# A minibinder against an LprI-like domain

A threonine on one of the target's helices was the most distinctive residue of this site: the starting binder reached it from two helices, with both hydrogen bonds and packing. The target was a lysozyme inhibitor LprI-like N-terminal domain-containing protein from Gammaproteobacteria, and the binder was a helical protein of 64 residues. None of these binders was made or assayed; all structures and binding effects are computed predictions.

Target sequence: MKKWLLIGLLLTGAAMASDKIEHPCTVKGGGVTAGYLCAVNKMDIADKELNRTYLEALKRVKEEETALRKTWEKTDLVKPFRAAQRAWLTFRDAQCRFSGLSSTPSPWQAVQIEECKVRMTLERIAYFKAVYVG

Starting binder: MSKTEQALRLYRVFAEAAPELGLSDDEIGRYLAEPYEEVSDKGKDLDTVIEAARRHVESLRAAR

This is the structural model for those sequences.
Amino acid sequence: MKKWLLIGLLLTGAAMASDKIEHPCTVKGGGVTAGYLCAVNKMDIADKELNRTYLEALKRVKEEETALRKTWEKTDLVKPFRAAQRAWLTFRDAQCRFSGLSSTPSPWQAVQIEECKVRMTLERIAYFKAVYVG
Amino acid sequence: MSKTEQALRLYRVFAEAAPELGLSDDEIGRYLAEPYEEVSDKGKDLDTVIEAARRHVESLRAAR
């Protein structure tokens, strides 16, 4: 439910008073933990861009629905477009979980799952940027 | 709060206990990932999940 919505970024001046800033890709210990947190950070960035490009594509879909309804009054584009995105989010998470779990068990499975989500999300972003409506 | 900050807060729960408990990097990574997925994938409340992570640390401490 909450996965389709990338929160609005609201980072304010609180970070200016921080005594220590841990970068997720450089936490002590390296290895699996750094890899995981780094992938989470990449996913955080990718989810923000996904939400932005989705909303821009949705705007085009809404405009086309309005235009088509001048002739075909029952045209429905927005509803299936939103439904496709909800289904895609569920698919991404499930596919990446299977893909990571299907490899030889290792501490790196969680990293592989998250990196799979990053790759699929970048592909979806490209789709939204190129989606033709009309 | 960003998803990066949520994951870092969960990381700190295990990382702060790691010297006392002898947690390896592999263990810290595994232990933080599950609760992070409860927040990120299932929408659970972060404070609730952090408290659960702290109880996980206590159970590891008691098992020593």

That threonine was target Thr33. Each step applied swaps to the binder and was compared with the reference, the best design up to that point, which at first was the starting binder.

## Polar contacts and helix 2

Step 1 was E5D+D41A. Binder Glu5 had no steady target contact, while Asp41 formed a salt bridge with target Lys117, close to the like charge of target Asp93. The pair came out far behind in the prediction and could not be placed with confidence. Alanine cannot form that salt bridge, a plausible cost, although the shorter acid at position 5 may also have weakened helix 1.

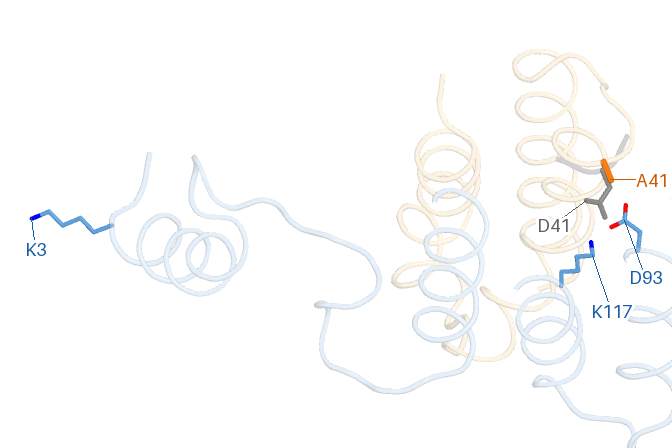
D41A near target Asp93 and Lys117, with the old side chain gray, the new one orange and target residues blue. Here and below, any dashes link polar atoms that lie close in one sampled model; the description keeps to bonds found in a majority of the models.

Step 2 combined K3Q+D25E. Binder Lys3 lay against target Asp44 and made a backbone hydrogen bond to it. Binder Asp25 rested on target Gly31 and hydrogen-bonded to Thr33 and the backbone of Val32 and Thr33. Predicted affinity fell sharply, and no reliable binding mode emerged. Glutamate's extra methylene may have pushed the carboxylate past its partners, while glutamine removed a positive charge beside an acid.

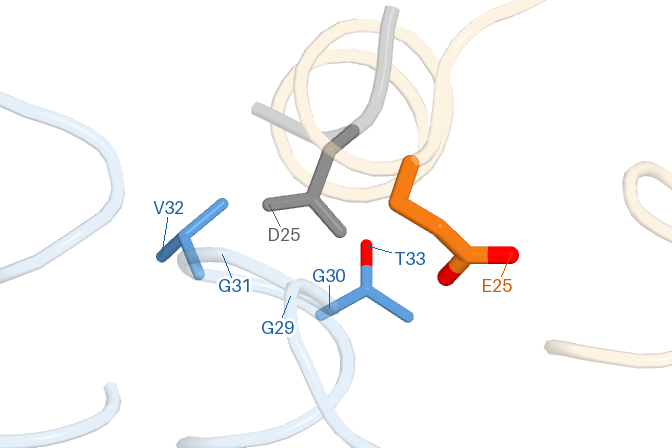
D25E beside target Gly31, Val32 and Thr33.

In step 3, G29E+E37S replaced a binder glycine whose backbone hydrogen-bonded to target Thr33 and a glutamate that grazed target Tyr36. The predicted effect was strongly negative, with the binder's position left uncertain. Where a backbone approaches the target this closely, a long, charged side chain probably lacks room, though E37S was not tested separately.

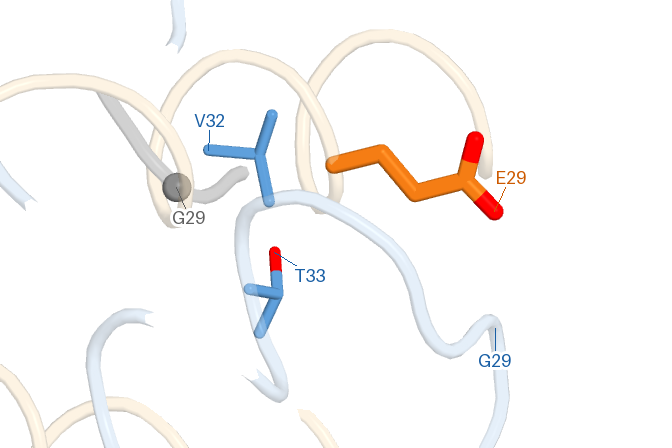
G29E, laid onto the reference pose, with target Val32 and Thr33.

Step 4, K42L+G43E, changed the end of binder helix 2 and the following loop, where neither residue held a steady target contact. It was predicted to impair binding severely and gave no trustworthy pose. The contacts did not explain this; the turn may have needed glycine's backbone flexibility.

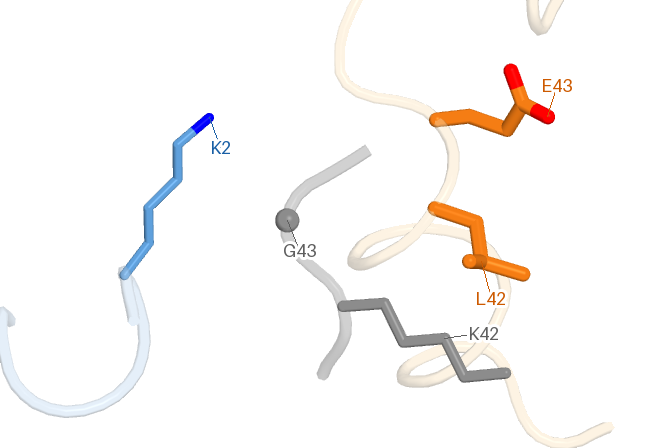
K42L+G43E, laid onto the reference pose, near target Lys2.

## Helix 1 and the neighboring contacts

Step 5 paired K3W+S40Q. Binder Lys3 sat against target Asp44, and Ser40 had no lasting partner. The swaps were predicted to destabilize the complex greatly, leaving no dependable arrangement. A bulky, neutral indole may have suited the acidic surface less well than lysine, but the two swaps could not be separated.

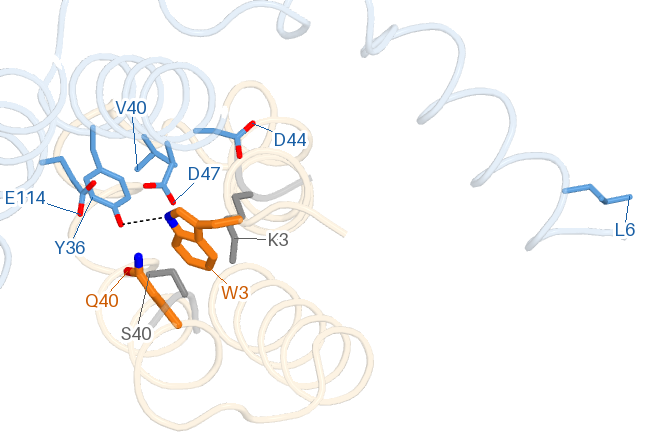
K3W+S40Q with target Val40, Asp44, Asp47 and Glu114.

Step 6 was S2H+D41E. Binder Ser2 only brushed target Asp44, and Asp41 paired with target Lys117. This variant came out far behind in the prediction, without a credible pose. Glutamate kept the charge needed for a salt bridge, so histidine may have disturbed the start of helix 1, a place where serine often serves as a cap. That remained an inference.

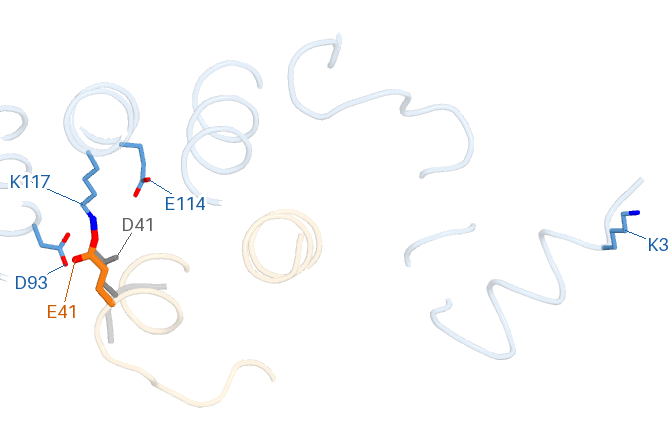
D41E among target Asp93, Glu114 and Lys117.

Step 7 introduced A7W+Y36V. Binder Ala7 lightly touched target Leu37 and Val40, and binder Tyr36 packed against the target's own Tyr36 and Val40. Predicted affinity dropped steeply, and the docking became unreliable. Tryptophan could have crowded this nonpolar patch, while valine offered less surface to cover it and favors helices poorly.

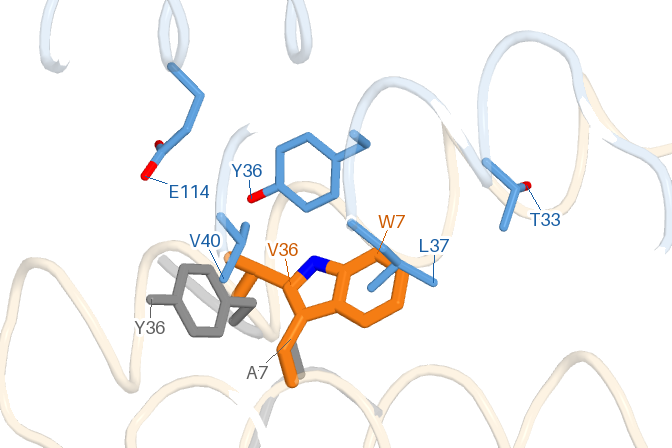
A7W+Y36V, laid onto the reference pose, facing target Tyr36, Leu37 and Val40.

Step 8, S2R+Y11W, altered binder Ser2, at the fringe of target Asp44, and Tyr11, which lay across target Val27, Thr33 and Leu37. The predicted effect was large and negative, and no pose was well supported. The spot may have depended on tyrosine's particular shape, or the loss of Ser2 may again have mattered.

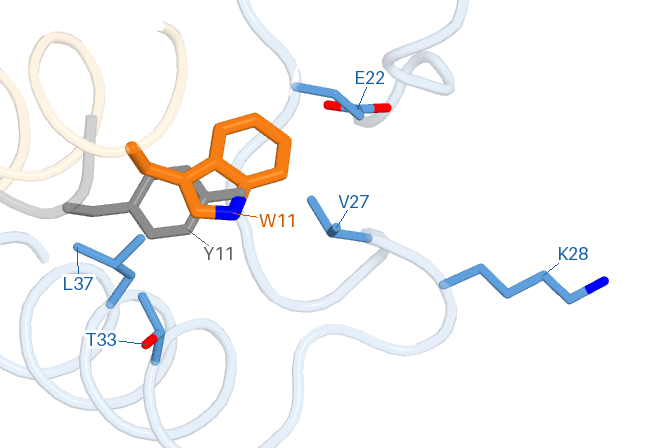
Y11W near target Val27, Thr33 and Leu37.

Step 9 brought K3P+T4V. Both binder residues made backbone hydrogen bonds to target Asp44; Thr4 also hydrogen-bonded to Asn41 and Asp44 through its side chain and packed against Pro24 and Asn41. The pair was predicted to impair binding heavily, with no convincing placement. Proline has no backbone NH and valine no hydroxyl, so the swaps probably removed donors that target Asp44 used. The starting binder was still the reference.

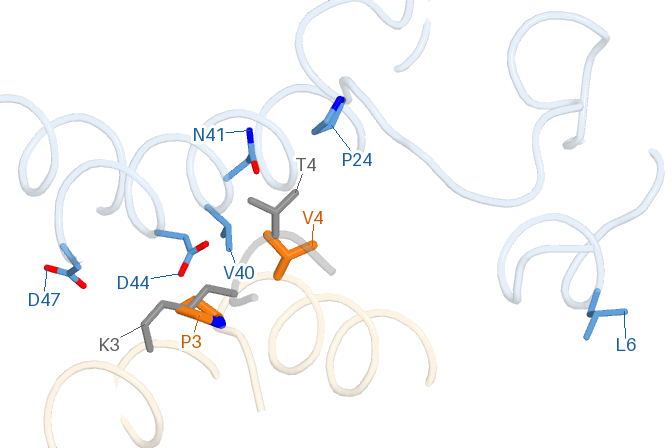
K3P+T4V with target Pro24, Asn41 and Asp44.

## Helix 2 and the binder's C-terminus

Step 10 was G29A+D41E. Binder Gly29 had offered only its backbone hydrogen bond to target Thr33, and Asp41 had paired with target Lys117. The design came out far ahead in the prediction and became the reference. Ala29 kept the hydrogen bond and added packing against target Val32 and Thr33. Glu41 reached target Arg97 as well as Lys117, while touching Asp93 despite their like charges. The backbone bond from binder Lys3 and the contact between the two Tyr36 residues were lost. Alanine's methyl probably filled a small gap and steadied the helix. Glutamate's reach may have helped too, though step 6 showed that it did not guarantee a gain.

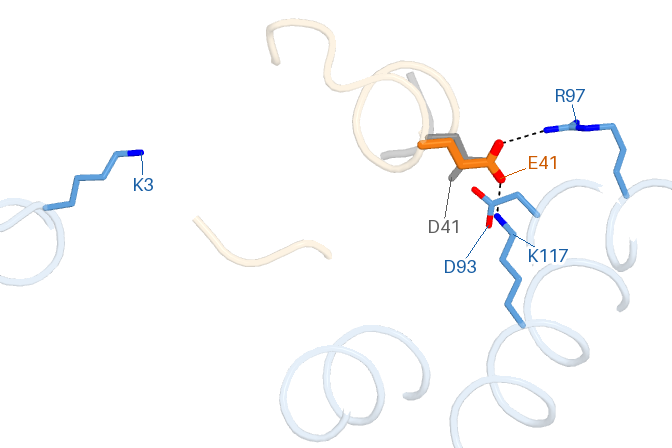
D41E with target Asp93, Arg97 and Lys117.

Step 11, L60M+R64Q, changed binder helix 3 and its tail, where neither residue steadily touched the target. Predicted affinity was essentially unchanged, and the reference stayed. The new residues made no lasting contacts either, probably because this end lay away from the interface.

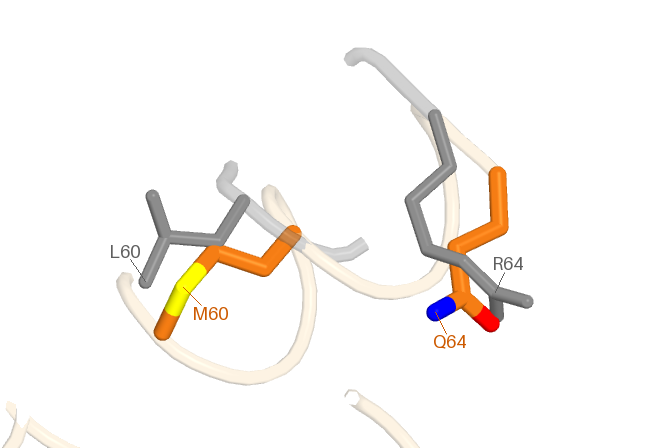
L60M+R64Q, with no target residue close enough to draw.

## Around target Thr33

Step 12 combined D25E+E41H. Binder Asp25 held the hydrogen bonds at target Val32 and Thr33, and Glu41 bridged to target Arg97 and Lys117. The swaps were predicted to destabilize the complex markedly, and the pose became uncertain. Histidine gave up the negative charge facing those basic residues. As in step 2, glutamate may have been too long for position 25, but it was never tested alone.

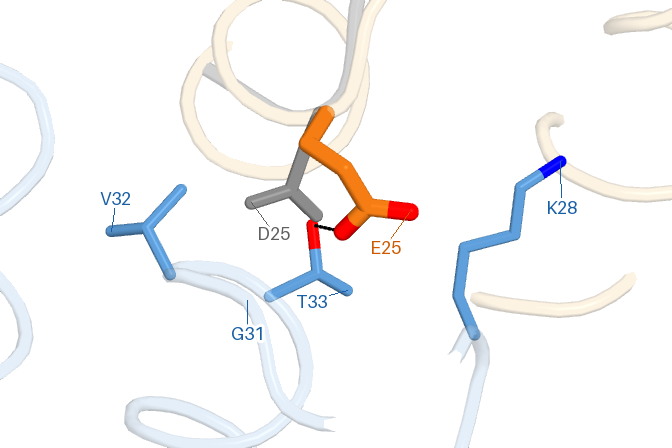
D25E near target Gly31, Val32 and Thr33.

Step 13 was T4R+Y11L. Binder Thr4 hydrogen-bonded to target Asn41 and Asp44, and Tyr11 covered target Val27, Thr33 and Leu37. Predicted affinity fell a long way, with no reliable model of the complex. Arginine complemented Asp44 in charge but probably could not reproduce threonine's short-range geometry, and leucine lacked tyrosine's flat ring. Either could have been responsible.

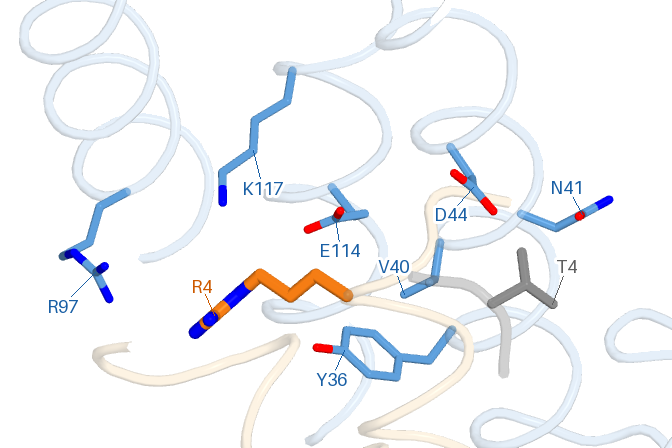
T4R, laid onto the reference pose, with target Val40, Asn41 and Asp44.

In step 14, A7D+A29V replaced binder Ala7, which skimmed target Leu37 and Val40, and Ala29, which fitted against target Val32 and Thr33. The predicted effect was strongly negative, and the binder found no well-defined position. Aspartate put a charge against a nonpolar surface, and branched valine may have overfilled a space suited to a methyl group.

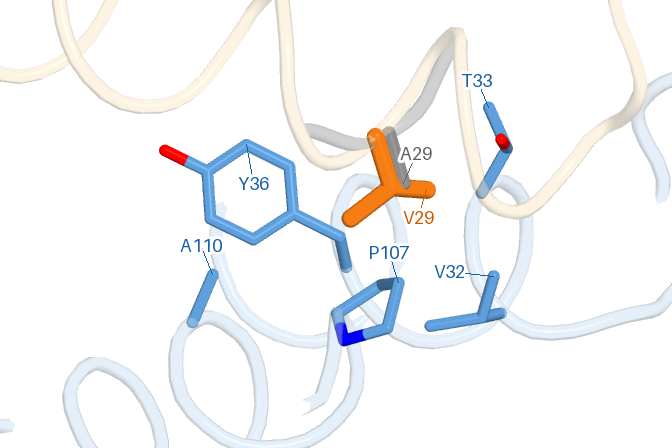
A29V, laid onto the reference pose, beside target Val32 and Thr33.

Step 15 made D26E+A33S. Binder Asp26 rested on target Pro107, and Ala33 on target Tyr36. The pair was predicted to improve binding clearly, and it became the reference. Glu26 and Ser33 kept the same partners, so the contacts did not explain the gain. Glutamate's longer chain may have fitted the proline better or favored the helix, but neither swap was isolated.

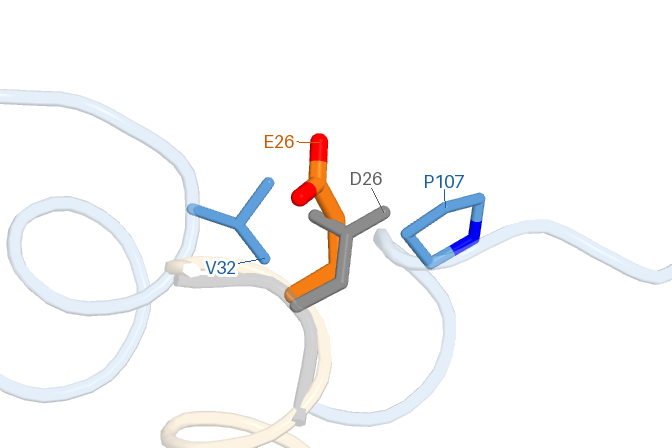
D26E with target Val32 and Pro107.

Step 16, E26D+A29G, restored two starting residues in place of binder Glu26, on target Pro107, and Ala29, against target Val32 and Thr33. It came out far behind in the prediction and was not kept. Asp26 still touched Pro107 and Gly29 retained its backbone hydrogen bond, but the packing at position 29 disappeared. This supported a role for the alanine methyl, although the shorter acid could have shared the cost.

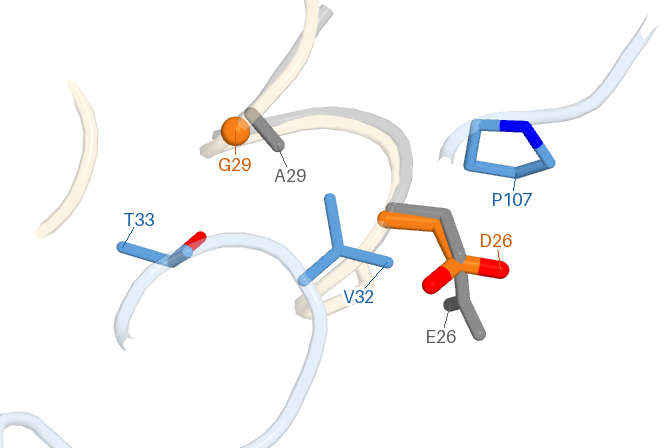
E26D+A29G with target Val32, Thr33 and Pro107.

## The interface as a whole

The best design was that of step 15, which carried D26E+G29A+A33S+D41E. It came out far ahead of the starting binder in the prediction, with a confidently modelled interface.

Final binder: MSKTEQALRLYRVFAEAAPELGLSDEEIARYLSEPYEEVSEKGKDLDTVIEAARRHVESLRAAR

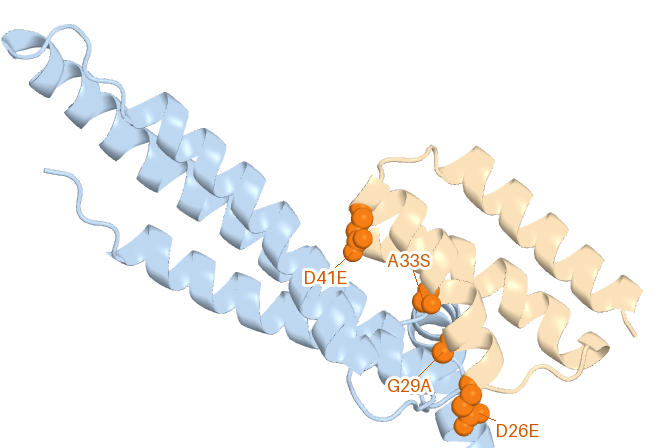
The final complex, with the target pale blue, the binder pale orange and side chains that differ from the start as orange spheres.

Because every step changed two residues, the preferences at single positions remained inferences. Around target Gly31, Val32 and Thr33, the predictions favored a short hydrogen-bonding acid at binder position 25 and alanine at 29, with glutamate at 26 against target Pro107. The target's nonpolar stretch of Tyr36, Leu37 and Val40 was covered by binder Ala7, Tyr11, Leu32, Ser33 and Tyr36, which suggested keeping positions 7 and 33 small and the tyrosines intact.

At the polar edges, the predictions favored binder Lys3 and Thr4 against target Asp44 and Asn41; the Lys3 backbone bond was present again in the final model. They also favored an acid at binder position 41 facing target Lys117. Its bridge to Arg97 did not persist, making that the less dependable contact.

The predictions argued against lengthening binder Asp25, putting glycine or anything larger than alanine at 29, adding bulk or charge at 7, removing the hydrogen-bond donors at 3 and 4, and losing the charge at 41. They also suggested caution with binder Ser2, Lys42 and Gly43, since variants that changed them fared poorly even though these residues had little or no contact with the target.